A site made of exposed strands and loops poses a mixed chemical problem: leucine, valine and proline side chains lie among polar groups and bare backbone, so a binder has to cover the greasy parts without stranding the polar ones. Here the site belongs to a bacterial 2Fe-2S ferredoxin, and the binder is a helical protein of 92 residues. Nothing has been tested at the bench; all structures and changes in binding are computed.

Target: MTMSVKKYDIGWVDAFQSGKLYSIRVAGRKMVLARRGDEFFALRDVCPHQGAKLSSGLLTGEVVAEYPGQQPKLRREGEFLSCPWHGWKIDLRTGCFPLKEPECVRVRRYAVHLEDERVLVALSAKGSLRQSKLD

Starting binder: NPMVYRAFLILKKIKDLREKVHYAIEFAKIFLRDEGERKGALDMLLSVMEELPEKEREEAYKLYKEFEEKGGTEEAFEKFRDGLFSVVARAQ

This is the structural model for those sequences.
Amino acid sequence: MTMSVKKYDIGWVDAFQSGKLYSIRVAGRKMVLARRGDEFFALRDVCPHQGAKLSSGLLTGEVVAEYPGQQPKLRREGEFLSCPWHGWKIDLRTGCFPLKEPECVRVRRYAVHLEDERVLVALSAKGSLRQSKLD
Amino acid sequence: NPMVYRAFLILKKIKDLREKVHYAIEFAKIFLRDEGERKGALDMLLSVMEELPEKEREEAYKLYKEFEEKGGTEEAFEKFRDGLFSVVARAQ
């Protein structure tokens, strides 16, 4: 039994390269699709800062150093979407955009499902966080 | 300075200029919080800015001078950061 919202087929998995961003339209909504390895992320294609088209940005990681003297390290490569205008990062796993640190404004995310080597996007924002309705 | 040097090594391997500037800014934010690392952080940013085409490089240097003239504060750095990303976007 499937309790999912309507899913829209946007193409073959192999049509989308890892580490790349794609501008897609799903039921009239503009989205950015990001691929990292075998994971896909879909978000509203508008940066909360000043409205830049996120699909024109790039996938990045983050630089961290937790204490004085620690060598800064690059981690979570491909898990952040860097805005093309000012380089502000959106965390693809949470949708968090730091409008003013430590505060976060969440970018609308859409669930992405892979079925029979097709990429399917659901319009329910709740489906993007968990797929518990499939249990 | 070994921490800034290692950041240089990471940046050297990055070929896409937007990506390189993105990480250079993130490294600089960390280093600028420590007065002993400040010079290295600024040298790193200047080194990355040298990779810009001449017109964009001159524009980036003007933004850097403004950042210095405003006292090199955290607030001034954010304005410099936004401007630098904009310059890099036009260079692509």

The binder's second helix lies across the target's strands, while its first and fifth helices meet the flanking loops. Each mutant carries swaps in the binder and is compared with the template, the best design so far.

The mutant bearing Glu19 to Leu is predicted to stick better than the starting design, and it becomes the template. On the second helix, the glutamate rests against target Leu58, whereas leucine leans on target Thr60. An uncharged side chain is probably easier to bury here. The gain comes even though binder Arg18 loses a hydrogen bond to target Gly57.

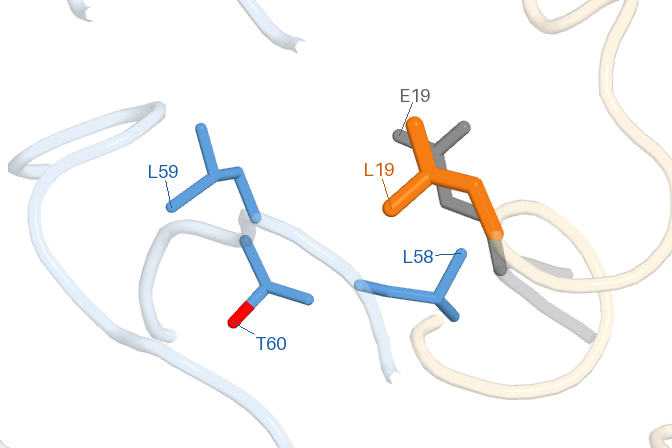
Glu19 to Leu, with the old side chain gray, the new one orange, and target Leu58, Leu59 and Thr60 blue. Throughout, dashed lines are the polar contacts of just the one model drawn; the discussion ignores those that don't recur across predictions.

Once Met3 to Ile and Leu19 to Gln are made, the expected grip is about as tight as the template's, so neither is kept. On the first helix, Ile3 trades target Pro72 for Gly69 and bonds through its backbone to target Gln71. Gln19 hydrogen-bonds to target Thr60 and the Leu59 backbone. These new bonds may only repay the cost of stripping water from polar groups.

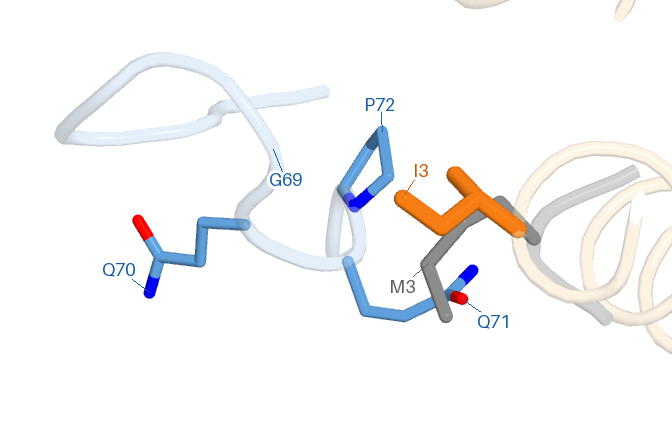
Met3 to Ile beside target Gly69, Gln71 and Pro72.

For His22 to Glu with Asp34 to Glu, modelled binding is likely level with the template, which stays. Glu22 keeps the histidine's hydrogen bond to target Ser82 but moves from the target's Thr60 and Lys89 to its Leu58. Glu34 reaches from a binder loop to the backbone of target Gly69, where aspartate had no lasting contact.

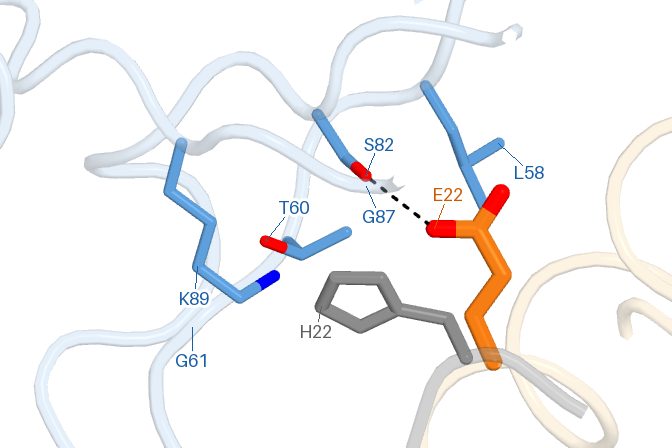
His22 to Glu near target Leu58, Thr60, Ser82 and Lys89.

The Tyr23 to Trp mutant is dropped, with far weaker predicted binding. The tyrosine, midway along the second helix, fits against target Thr60, Gly61 and Leu74 and hydrogen-bonds to the Gly61 backbone. The mutant cannot be placed reliably on the target, so its contacts are unknown, but the double ring is plausibly too bulky.

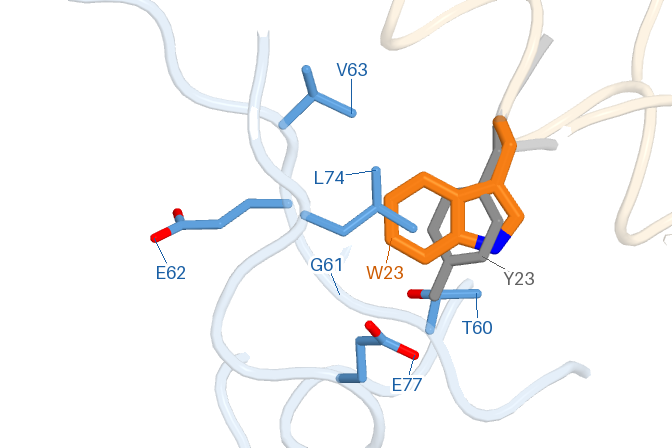
Tyr23 to Trp with target Thr60, Gly61 and Leu74.

A binder carrying Arg18 to Glu and His22 to Ala is computed to hold far less well than the template and is discarded. No trustworthy bound arrangement emerges. In the template, Arg18 bonds to the backbone of target Ser56, and His22 to target Ser82. Glutamate cannot donate a hydrogen bond as arginine does, and alanine has no polar side chain, so either swap could be responsible.

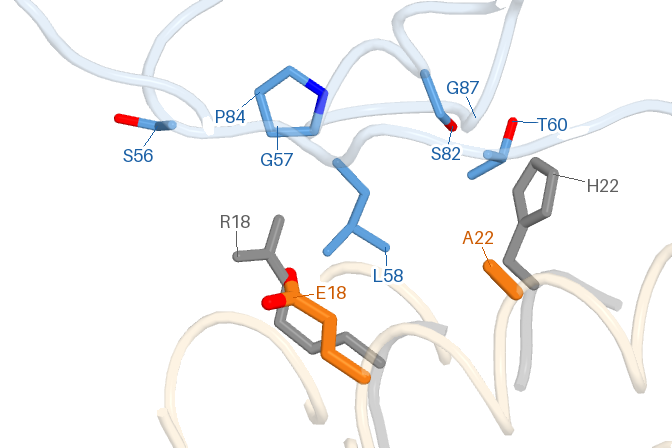
Arg18 to Glu and His22 to Ala with target Ser56, Leu58 and Ser82.

With Glu26 to Arg and Phe27 to Asn in place, the predicted grip is much looser, and the template stands. Glu26 had formed a salt bridge with target Lys89, and Phe27 had covered target Val63 and Pro72. The mutant's position is uncertain, but arginine would bring like charges together, and asparagine would be a poor cover for a hydrophobic patch.

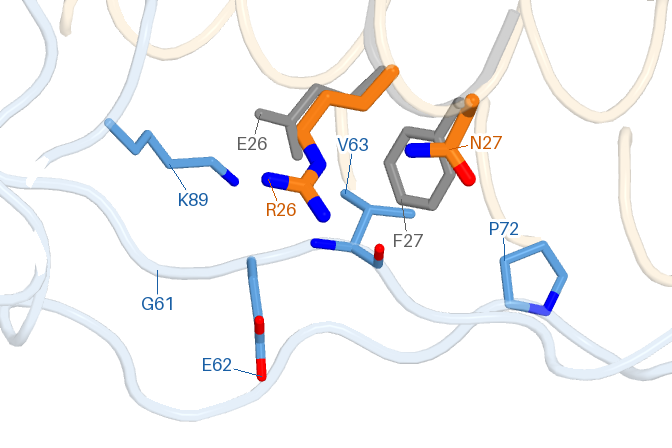
Glu26 to Arg and Phe27 to Asn, laid onto the template's pose, with target Val63, Pro72 and Lys89.

The modelled interface for Arg18 to Asn with Phe27 to Met is likely weaker than the template's, so both swaps are left behind. Asn18 still touches target Leu58 but lacks the bond to the Ser56 backbone, perhaps because it is too short. Met27 holds target Val63 and lets go of Pro72. Either loss may matter.

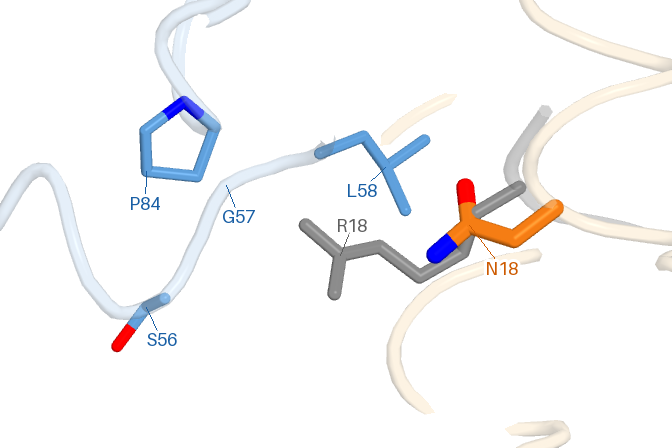
Arg18 to Asn beside target Ser56, Gly57 and Leu58.

The mutant with Phe31 to Trp and Ala89 to Lys brings no predicted gain or loss and is set aside. Tryptophan sits on target Pro72 just as phenylalanine does. On the fifth helix, the alanine only grazes target Pro84, while the lysine reaches target Ser56. Meanwhile, binder His22 loses its bond to target Ser82.

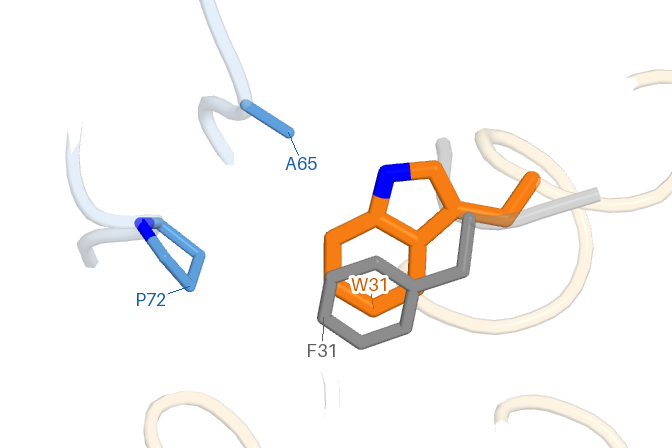
Phe31 to Trp next to target Ala65 and Pro72.

The binder bearing Phe85 to Ile and Ala89 to Lys is predicted to stick better and becomes the template. Ile85 keeps contact with target His86 but gives up Gly87, and the new lysine again meets target Ser56. Binder Arg18 also regains its bond to the backbone of target Gly57. The lysine brought no gain alongside Trp31, which hints that the smaller residue at 85 helps, although neither swap is tested alone.

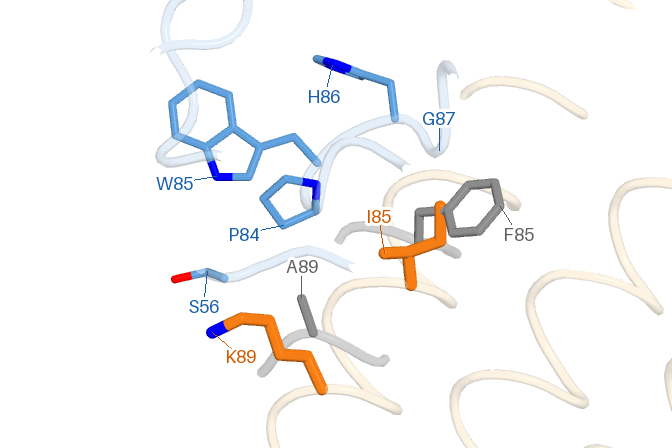
Phe85 to Ile and Ala89 to Lys with target Ser56, Pro84, His86 and Gly87.

After Ala7 to Ser and Glu26 to Asp, the binder is expected to grip more tightly than the template, and both swaps are carried forward. Ser7 hydrogen-bonds to target Gln71, where alanine had no stable contact. Asp26 loses the glutamate's bond to the backbone of target Val63, yet still touches that residue and keeps the salt bridge to target Lys89. This suggests that charge matters more than length at position 26.

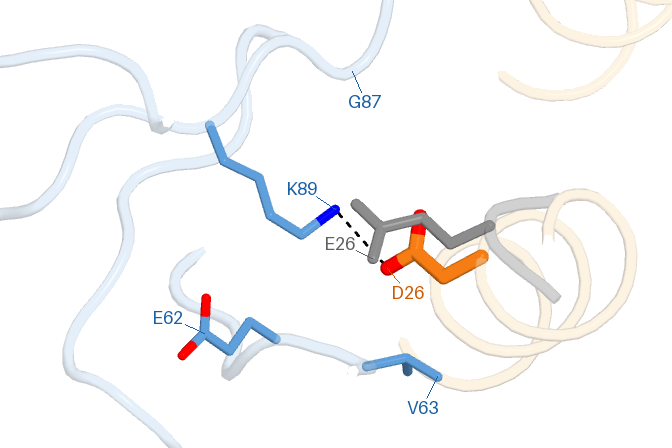
Glu26 to Asp near target Val63 and Lys89.

For Arg6 to Asn with Arg81 to Lys, computed binding is likely better than the template's, and this mutant takes its place. Arg6 merely lies against target Gln71, whereas Asn6 hydrogen-bonds to it. Arg81 only brushes target His86, whereas Lys81 bonds to its backbone. Both shorter side chains seem to place their polar tips better, though their shares of the gain cannot be separated.

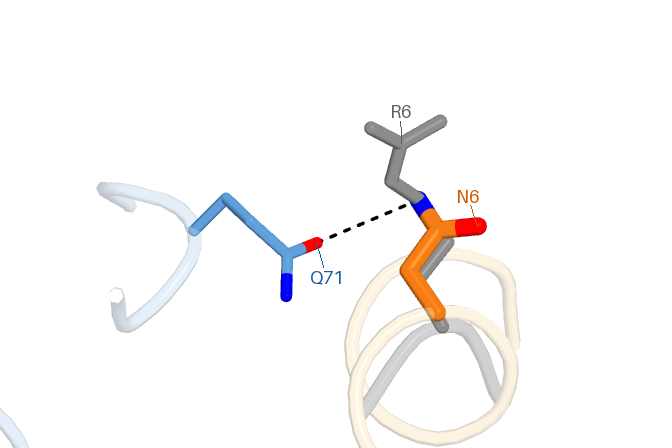
Arg6 to Asn beside target Gln71.

The mutant with Met3 to His and Arg18 to Met is rejected, as it is predicted to bind far worse. His3 keeps the old contacts and adds a bond to the backbone of target Gly69. Met18 stays on target Leu58 but cannot replace arginine's bonds to the Ser56 and Gly57 backbone, and binder Lys89 comes away from target Ser56 and Pro84. The lost contacts make position 18 the likelier cause.

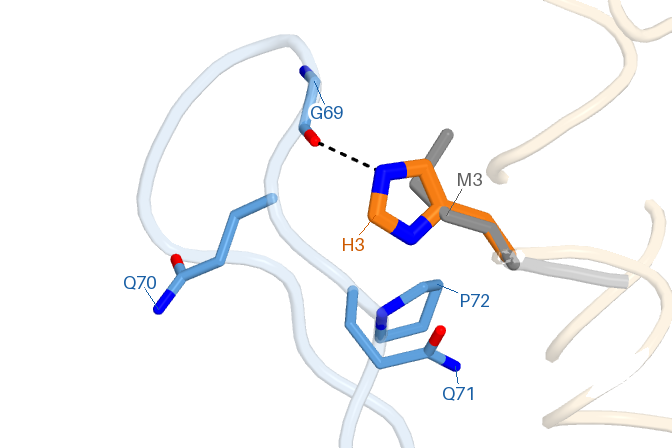
Met3 to His with target Gly69, Gln71 and Pro72.

A binder with Tyr23 to Asp and Asp82 to Ser is modelled as sticking far worse than the template and goes no further. The serine touches target His86 as the aspartate did. Asp23 retains only target Leu74, losing Thr60 and Gly61. Elsewhere, binder Ile30 leaves target Val64 and Ala65, and binder Lys81 loses its bond to target His86. Burying a charge beside a leucine may unsettle the wider interface.

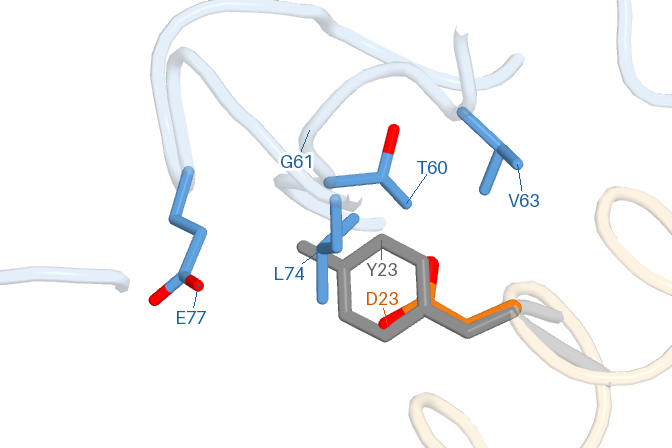
Tyr23 to Asp with target Thr60, Gly61 and Leu74.

Once Tyr23 to Ile and Val87 to Ala are made, the predicted grip roughly matches that of the template, which is retained. Binder position 87 has no lasting target contact in either form. Like aspartate, Ile23 keeps only target Leu74 and lacks the bond to Gly61. That bond therefore looks dispensable, provided a hydrophobic side chain of suitable size remains.

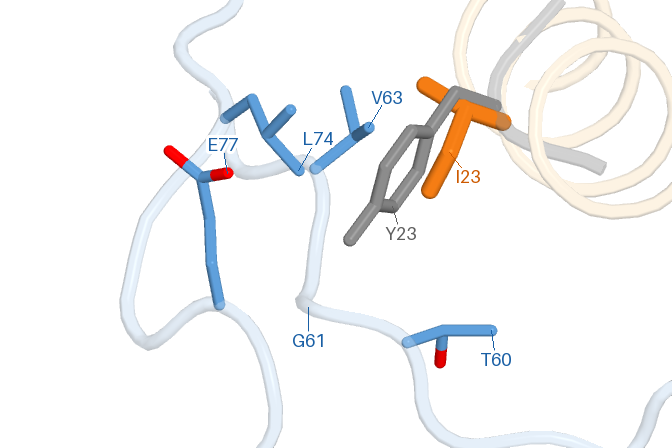
Tyr23 to Ile with target Thr60, Gly61 and Leu74.

The interface for Asp43 to Asn with Ser86 to Met is computed to be about as good as the template's, so neither swap is adopted. Position 43, on the third helix, does not engage the target before or after. Met86 gains a contact with target Trp85 that serine lacked, and the contacts do not explain why this brings no benefit.

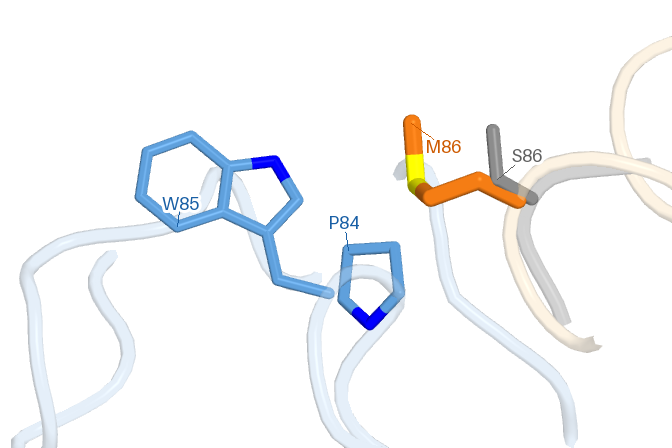
Ser86 to Met beside target Pro84 and Trp85.

The mutant with Tyr23 to Ile and Tyr61 to Lys shows neither gain nor loss in predicted binding, leaving the template unchanged. Binder position 61, on the fourth helix, makes no sustained contact either way. Ile23 again rests on target Leu74 alone, supporting the idea that a compact hydrophobic residue can stand in for the tyrosine.

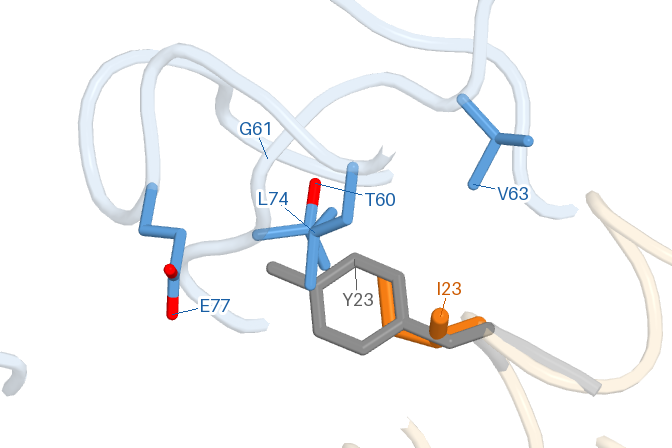
Tyr23 to Ile near target Thr60, Val63 and Leu74.

The best design overall is the template completed by Arg6 to Asn and Arg81 to Lys. It also carries Ala7 to Ser, Glu19 to Leu, Glu26 to Asp, Phe85 to Ile and Ala89 to Lys. Its predicted binding is far better than the starting binder's, and its interface is modelled with confidence.

Final binder: NPMVYNSFLILKKIKDLRLKVHYAIDFAKIFLRDEGERKGALDMLLSVMEELPEKEREEAYKLYKEFEEKGGTEEAFEKFKDGLISVVKRAQ

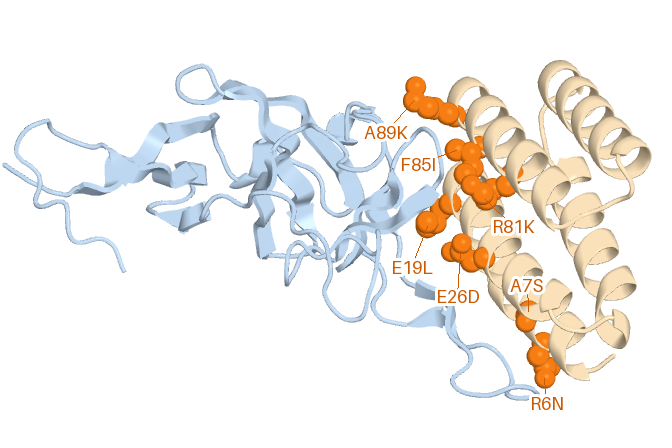
The final complex, with the target pale blue, the binder pale orange, and side chains that differ from the start as orange spheres.

Against this target, the predictions favor a second helix that combines hydrophobic cover with polar anchors. Binder Arg18 reaches the backbone of target Ser56 and Gly57, and an acid at binder position 26 pairs with target Lys89. Between them, the binder does well with an uncharged residue at 19, a partner for target Ser82 at 22, and tyrosine or isoleucine at 23. Binder Phe27, Ile30 and Phe31 cover the patch around target Val63 and Pro72.

On the flanks, where the evidence comes from paired swaps, the predictions favor small polar residues at binder positions 6 and 7 for target Gln71, and lysines at 81 and 89 for target His86 and Ser56. Isoleucine at 85 accompanies a gain, although it has no steady contact in the final complex. They disfavor tryptophan at 23 and, less cleanly, aspartate there, a positive charge at 26, and the loss of Arg18 or Phe27.